The target is a PqqD family protein from Knoellia, possibly a single domain of it.

Target sequence: MKVQRRQDQVVDWLSRDGETIVLARRSIVRLSDVGAAVFALTERPVDIEDLARGLEAEFGPPGSGSALAATTDAVTELVRHGVVRRSE

Starting nanobody, numbered sequentially along the chain: QVQLVESGGALVQPGGSLRLSCAASGFTIINSRVRWYRQAPGKEREWVAGMSAAGDWLSYEDSVKGRFTISRDDARNTVYLQMNSLKPEDTAVYYCNVRNDGEYWGQGTQVTVSS

Modelled complex:
């Protein structure tokens, strides 16, 4: 499974003070710092397991569950907001 | 004036509990990444626990997982570390770290776990 930024929906974005705000075609999405890391790492398609390694390197091993599970939750949230998509 | 001040460090018996506090002044911890580090004598400072700015990613070093809990109270501008089932190897100076556009450290609080 790969994850990529929805290039067709993302118009612009601004990062300031640890926040990232994404201007999409139909919404303004405020990203958490985890969401911003997903956004930054998915400019090109990335395997979700590699994404999980990247997040674990930045945020540390999660307190419960796996880095993959925590990454999947973060990706699901960004998919719901139309910021990233999943692909094969 | 920007400041982080840790408190709550004490001498405690093995199996005991402590709650560390880290109060920020001169800036808000809202939208900040928060972490606890510790440094035992003769060792390098090591990461202990962390919380992402939104609180949607909590992380713990393996030896403290299940025993320590990081939390925050944005209204009181304070970060916490609840430490349960303390062991002698938890003996260290504990440091609070807050990161947003800048990075801030406290001066540390001593935790000693001994019979």

All structures here are computed rather than measured, so every effect on binding is a prediction.

The first variant, S59->K in the binder's CDR2, is predicted to impair binding. The serine hydrogen-bonds to the backbone of target F59 and lies against target G60, whereas the lysine variant has no reliable pose. A long, charged side chain may fit poorly so close to the target's main chain. The starting design remains the current lead.

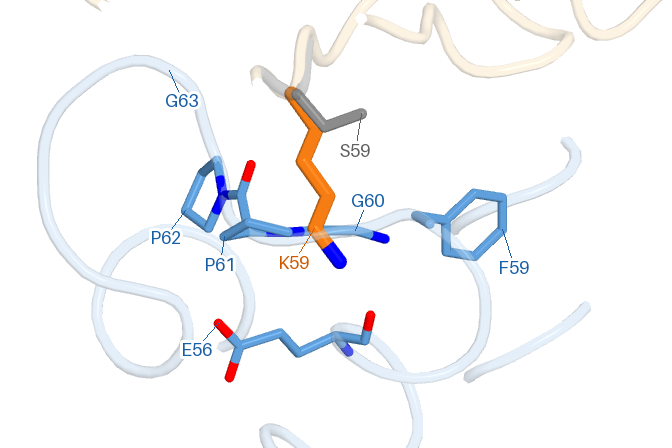
S59->K laid onto the earlier design's pose near target F59, G60 and P61, with the old side chain gray, the new one orange and target residues blue. Each close-up shows one of several predicted models, with close polar atoms joined by dashes; the text goes by what most predictions agree on, which may be fewer bonds.

Next door in CDR2, L58->I is expected to give a weaker binder and is dropped. L58 meets target G63 through a hydrogen bond between the two backbones. Isoleucine could in principle make the same bond, so this contact does not explain why the variant cannot be placed confidently.

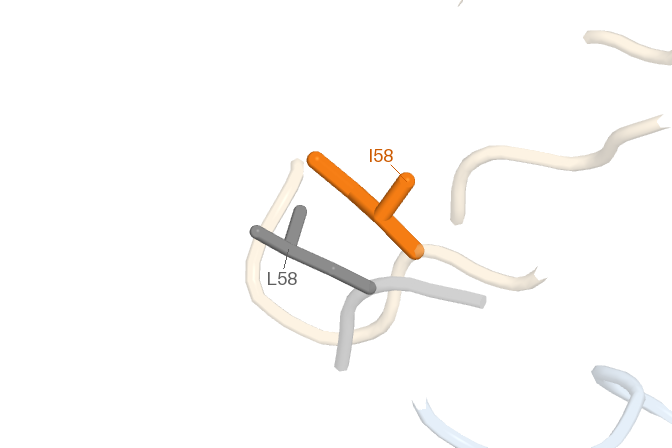
L58->I, with no target residue near enough to be drawn.

With D56->Q, also in CDR2, the modelled interface deteriorates. The aspartate hydrogen-bonds to target S32 and rests on V34, although it sits near the like charge of target D33. Glutamine would remove that repulsion, yet the variant finds no dependable pose, which suggests that the shorter side chain's fit matters more. D56 stays.

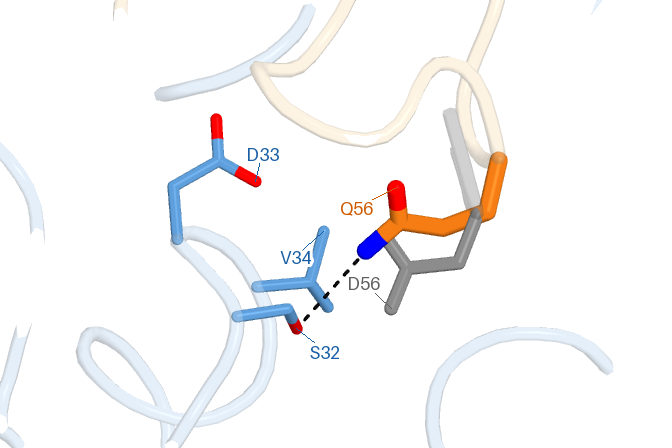
D56->Q beside target S32, D33 and V34.

For L58->M the predicted effect is negative, and leucine is retained. The complex is too uncertain to show whether the backbone bond to target G63 survives, and with no side-chain contact to lose, the cause is unclear.

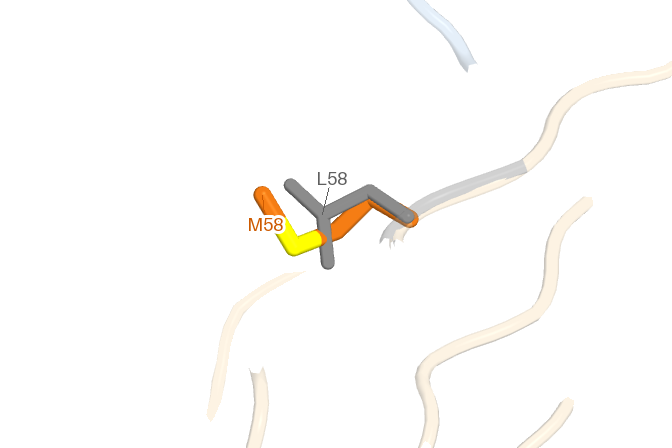
L58->M, with no target residue within drawing range.

The CDR2 variant S52->R is predicted to bind more weakly and is set aside. S52 tucks against the ring of target F59. Arginine might seem a good partner for nearby target D33, but no convincing pose emerges, possibly because the space is too tight for it.

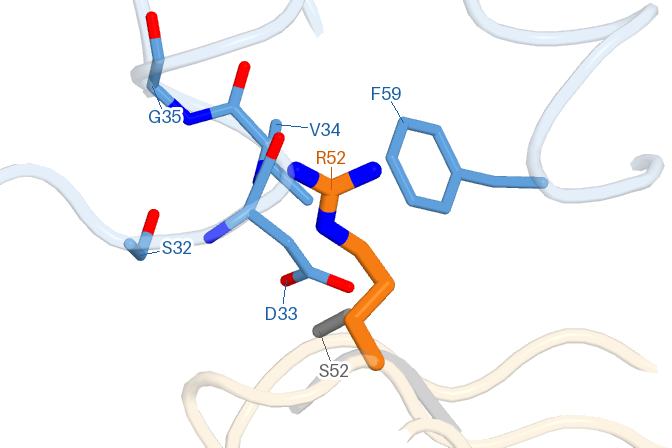
S52->R laid onto the earlier design's pose, near target D33, V34 and F59.

Replacing the CDR2 tryptophan, W57->Y, is predicted to impair binding. W57 fills a hydrophobic patch formed by target V34, L55, F59, P62 and A70, and hydrogen-bonds to the backbone of target G60. The tyrosine variant has no trustworthy pose. Its smaller ring probably cannot supply both the indole's broad surface and a donor in the same place, and the current lead keeps W57.

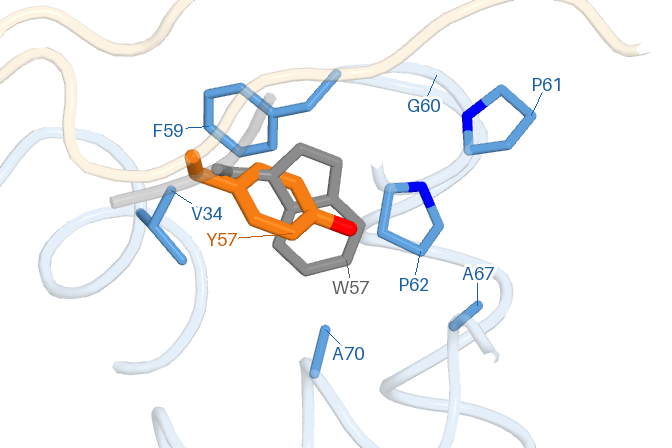
W57->Y among target V34, F59, G60, P62 and A70.

S59->E is expected to make a weaker binder and is not kept. The serine's contacts with target F59 and G60 give way to an uncertain pose, as they do with lysine. Since both charges fare poorly, the site likely prefers a short, neutral hydrogen-bonding group.

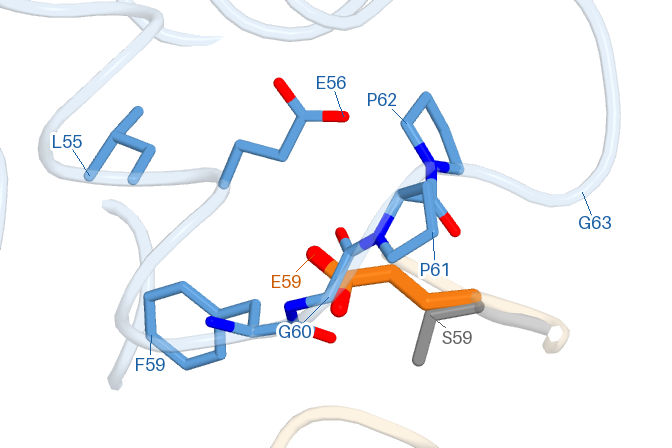
S59->E laid onto the earlier design's pose, near target E56, F59, G60 and P61.

With A53->N in CDR2, the modelled interface improves. Alanine touches target D33 and hydrogen-bonds to it through the binder's backbone. Asparagine preserves both interactions and adds a side-chain hydrogen bond to the backbone of D33, which plausibly outweighs the loss of packing between binder A54 and target S32. This variant becomes the current lead.

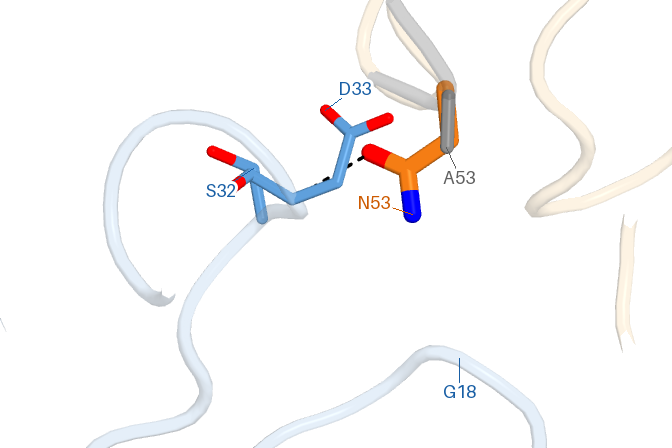
A53->N beside target G18, S32 and D33.

On this background, S52->D has a negative predicted effect and is discarded. Position 52 trades its contact with target F59 for one with V34, while binder D56 loses its hydrogen bond to target S32 and its packing on V34. D56 also moves away from target D33. Another carboxylate in this already acidic neighbourhood may push the loop out of place.

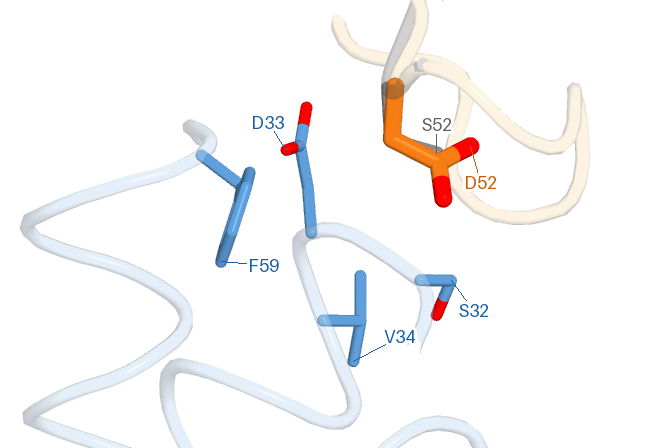
S52->D with target S32, D33, V34 and F59.

The W57->M variant is predicted to bind far more weakly, so tryptophan stays. In the current lead, W57 reaches target A67 as well as its earlier partners, but with methionine the complex has no settled arrangement. A flexible chain lacks both the flat ring and the donor for target G60, so hydrophobicity alone seems insufficient.

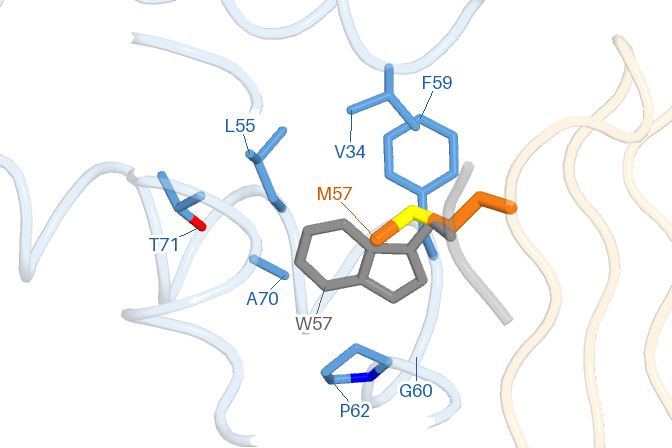
W57->M among target V34, L55, F59, P62 and A70.

N53->H is predicted to impair binding severely. Asparagine holds target D33 through two hydrogen bonds and packing, while the histidine variant cannot be positioned with confidence. The bulkier, rigid ring may not fit where alanine and asparagine do. N53 is retained.

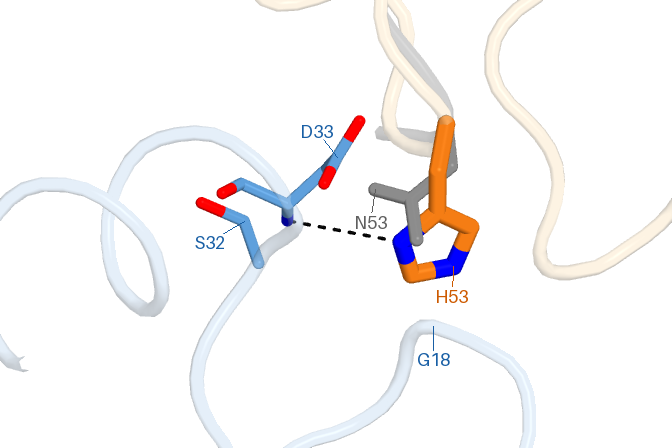
N53->H next to target G18, S32 and D33.

One residue further along CDR2, A54->W is expected to yield a stronger binder. Alanine only grazes target S32 and D33, whereas tryptophan lies across target R30, L31 and S32, the end of a strand and the start of a loop. The gain probably comes from covering surface that a methyl group cannot reach. The current lead now carries N53 and W54.

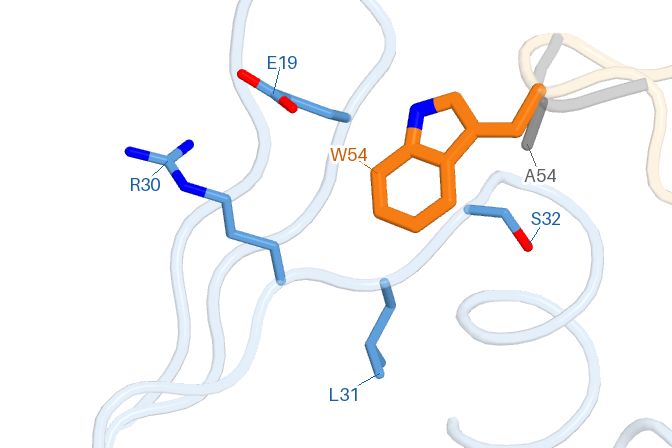
A54->W alongside target E19, R30, L31 and S32.

With L58->F, the modelled interface deteriorates, and the replacement is dropped. Phenylalanine keeps the backbone hydrogen bond to target G63 and adds no contact, so the contacts leave the decline unexplained.

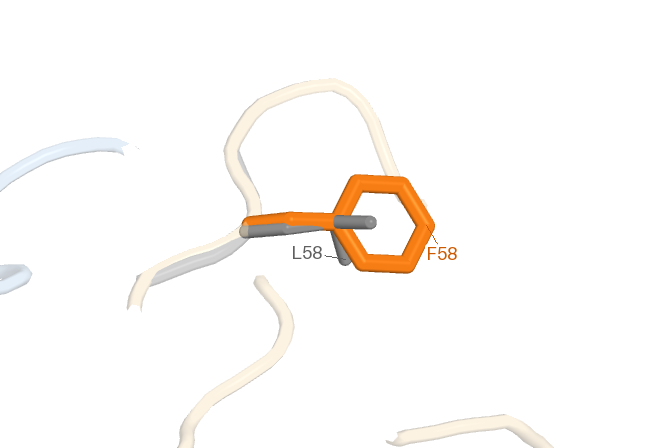
L58->F, with no target residue close enough to appear.

L58->I, now made alongside N53 and W54, is predicted to improve binding and joins the current lead. The backbone bond to target G63 is again the only contact. The same replacement is unfavourable in the starting design, so its effect appears to depend on the surrounding sequence. A β-branched residue might steady the backbone once the neighbouring loop is better anchored, but the contacts do not establish this.

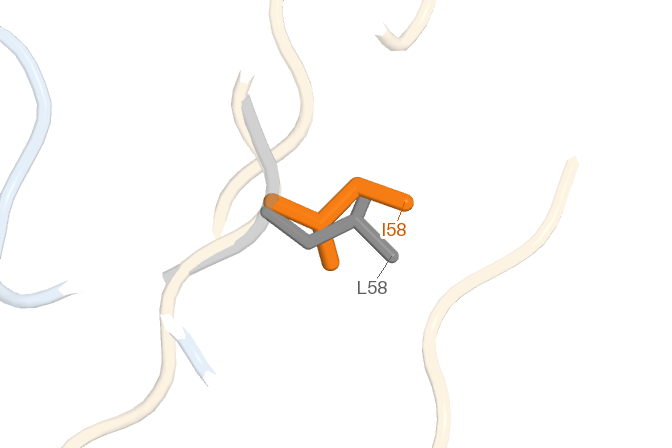
L58->I in the design carrying N53 and W54, with no target residue near enough to be drawn.

In CDR3, R99->K leaves predicted binding about the same. Neither side chain makes a persistent contact with the target, and the positive charge is conserved. The current lead keeps R99.

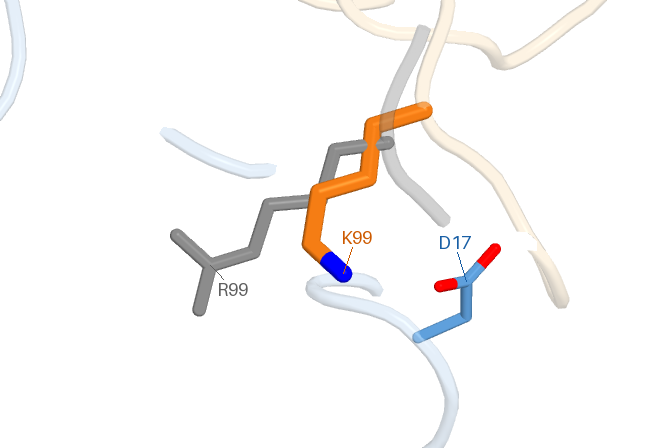
R99->K with target D17.

The CDR1 variant R33->S is expected to be a weaker binder and is not carried forward. Binder R33 forms salt bridges with target D33 and E58 and lies against target F59, while serine merely brushes D33. Binder W47 also loses contact with target G60, and binder S52 with target F59. The arginine therefore seems both to pair with the acids and to keep its neighbours seated.

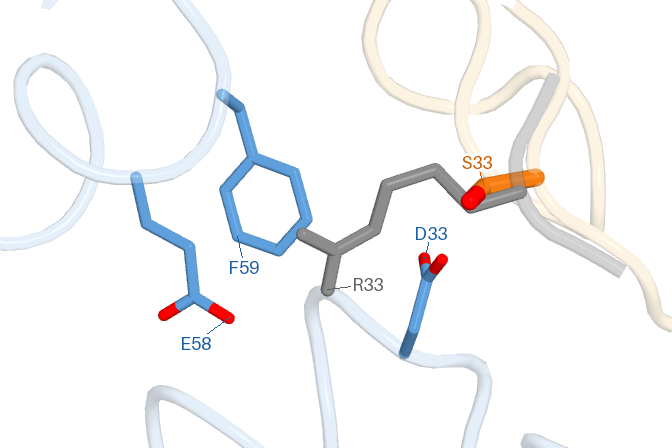
Binder R33->S facing target D33, E58 and F59.

For S52->P, the predicted effect is strongly negative, and serine stays. Its packing on target F59 gives way to a complex with no reliable pose. Proline removes a backbone NH and restricts the chain, which may distort CDR2. Together with the arginine and aspartate variants, this suggests a need for a small, neutral residue that leaves the backbone undisturbed.

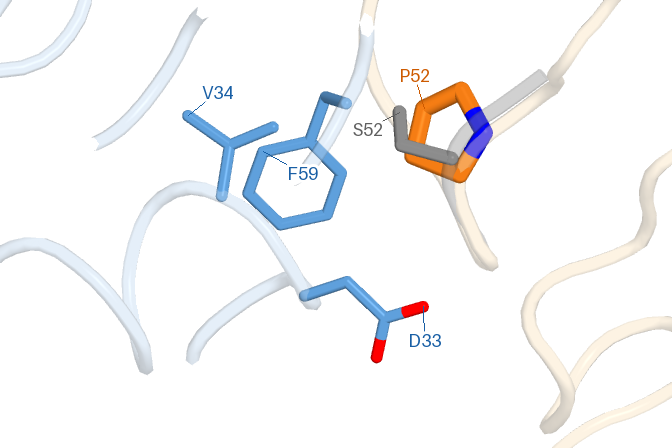
S52->P near target D33, V34 and F59.

The best design overall combines A53->N, A54->W and L58->I. It is predicted to bind far more tightly than the starting nanobody, and its interface is modelled with confidence.

Final sequence: QVQLVESGGALVQPGGSLRLSCAASGFTIINSRVRWYRQAPGKEREWVAGMSNWGDWISYEDSVKGRFTISRDDARNTVYLQMNSLKPEDTAVYYCNVRNDGEYWGQGTQVTVSS

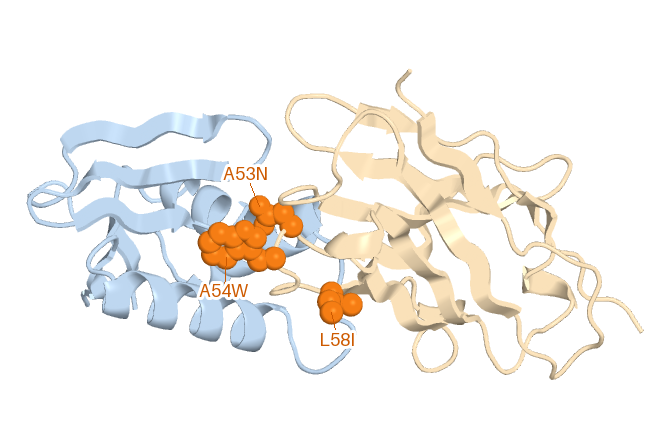
The whole final complex, with the target pale blue, the binder pale orange and the side chains that differ from the start as orange spheres.

Against this target, the predictions favor an interface carried mainly by CDR2, with support from CDR1. Binder position 57 calls for tryptophan, covering target V34, L55, F59, P62, A67 and A70 and hydrogen-bonding to the G60 backbone. Binder position 33 suits an arginine that bridges target D33 and E58. At 53, the compact amide of asparagine is preferred, reaching the backbones of target G18 and D33 in the final model, and 54 has room for a large aromatic against target R30, L31 and S32.

Short polar side chains suit the close contacts: serine at binder 52 and 59, and aspartate at 56 despite the nearby target acid. Binder I58 and framework residues W47, Y60 and K65 line the target's G60 to G63 loop, largely through backbone bonds and packing, though those framework positions are untested. Isoleucine at 58 is favored only once N53 and W54 are present.

The predictions argue against charged residues at binder 52 or 59, proline at 52, histidine at 53, glutamine at 56, methionine or phenylalanine at 58, and shrinking either W57 or R33.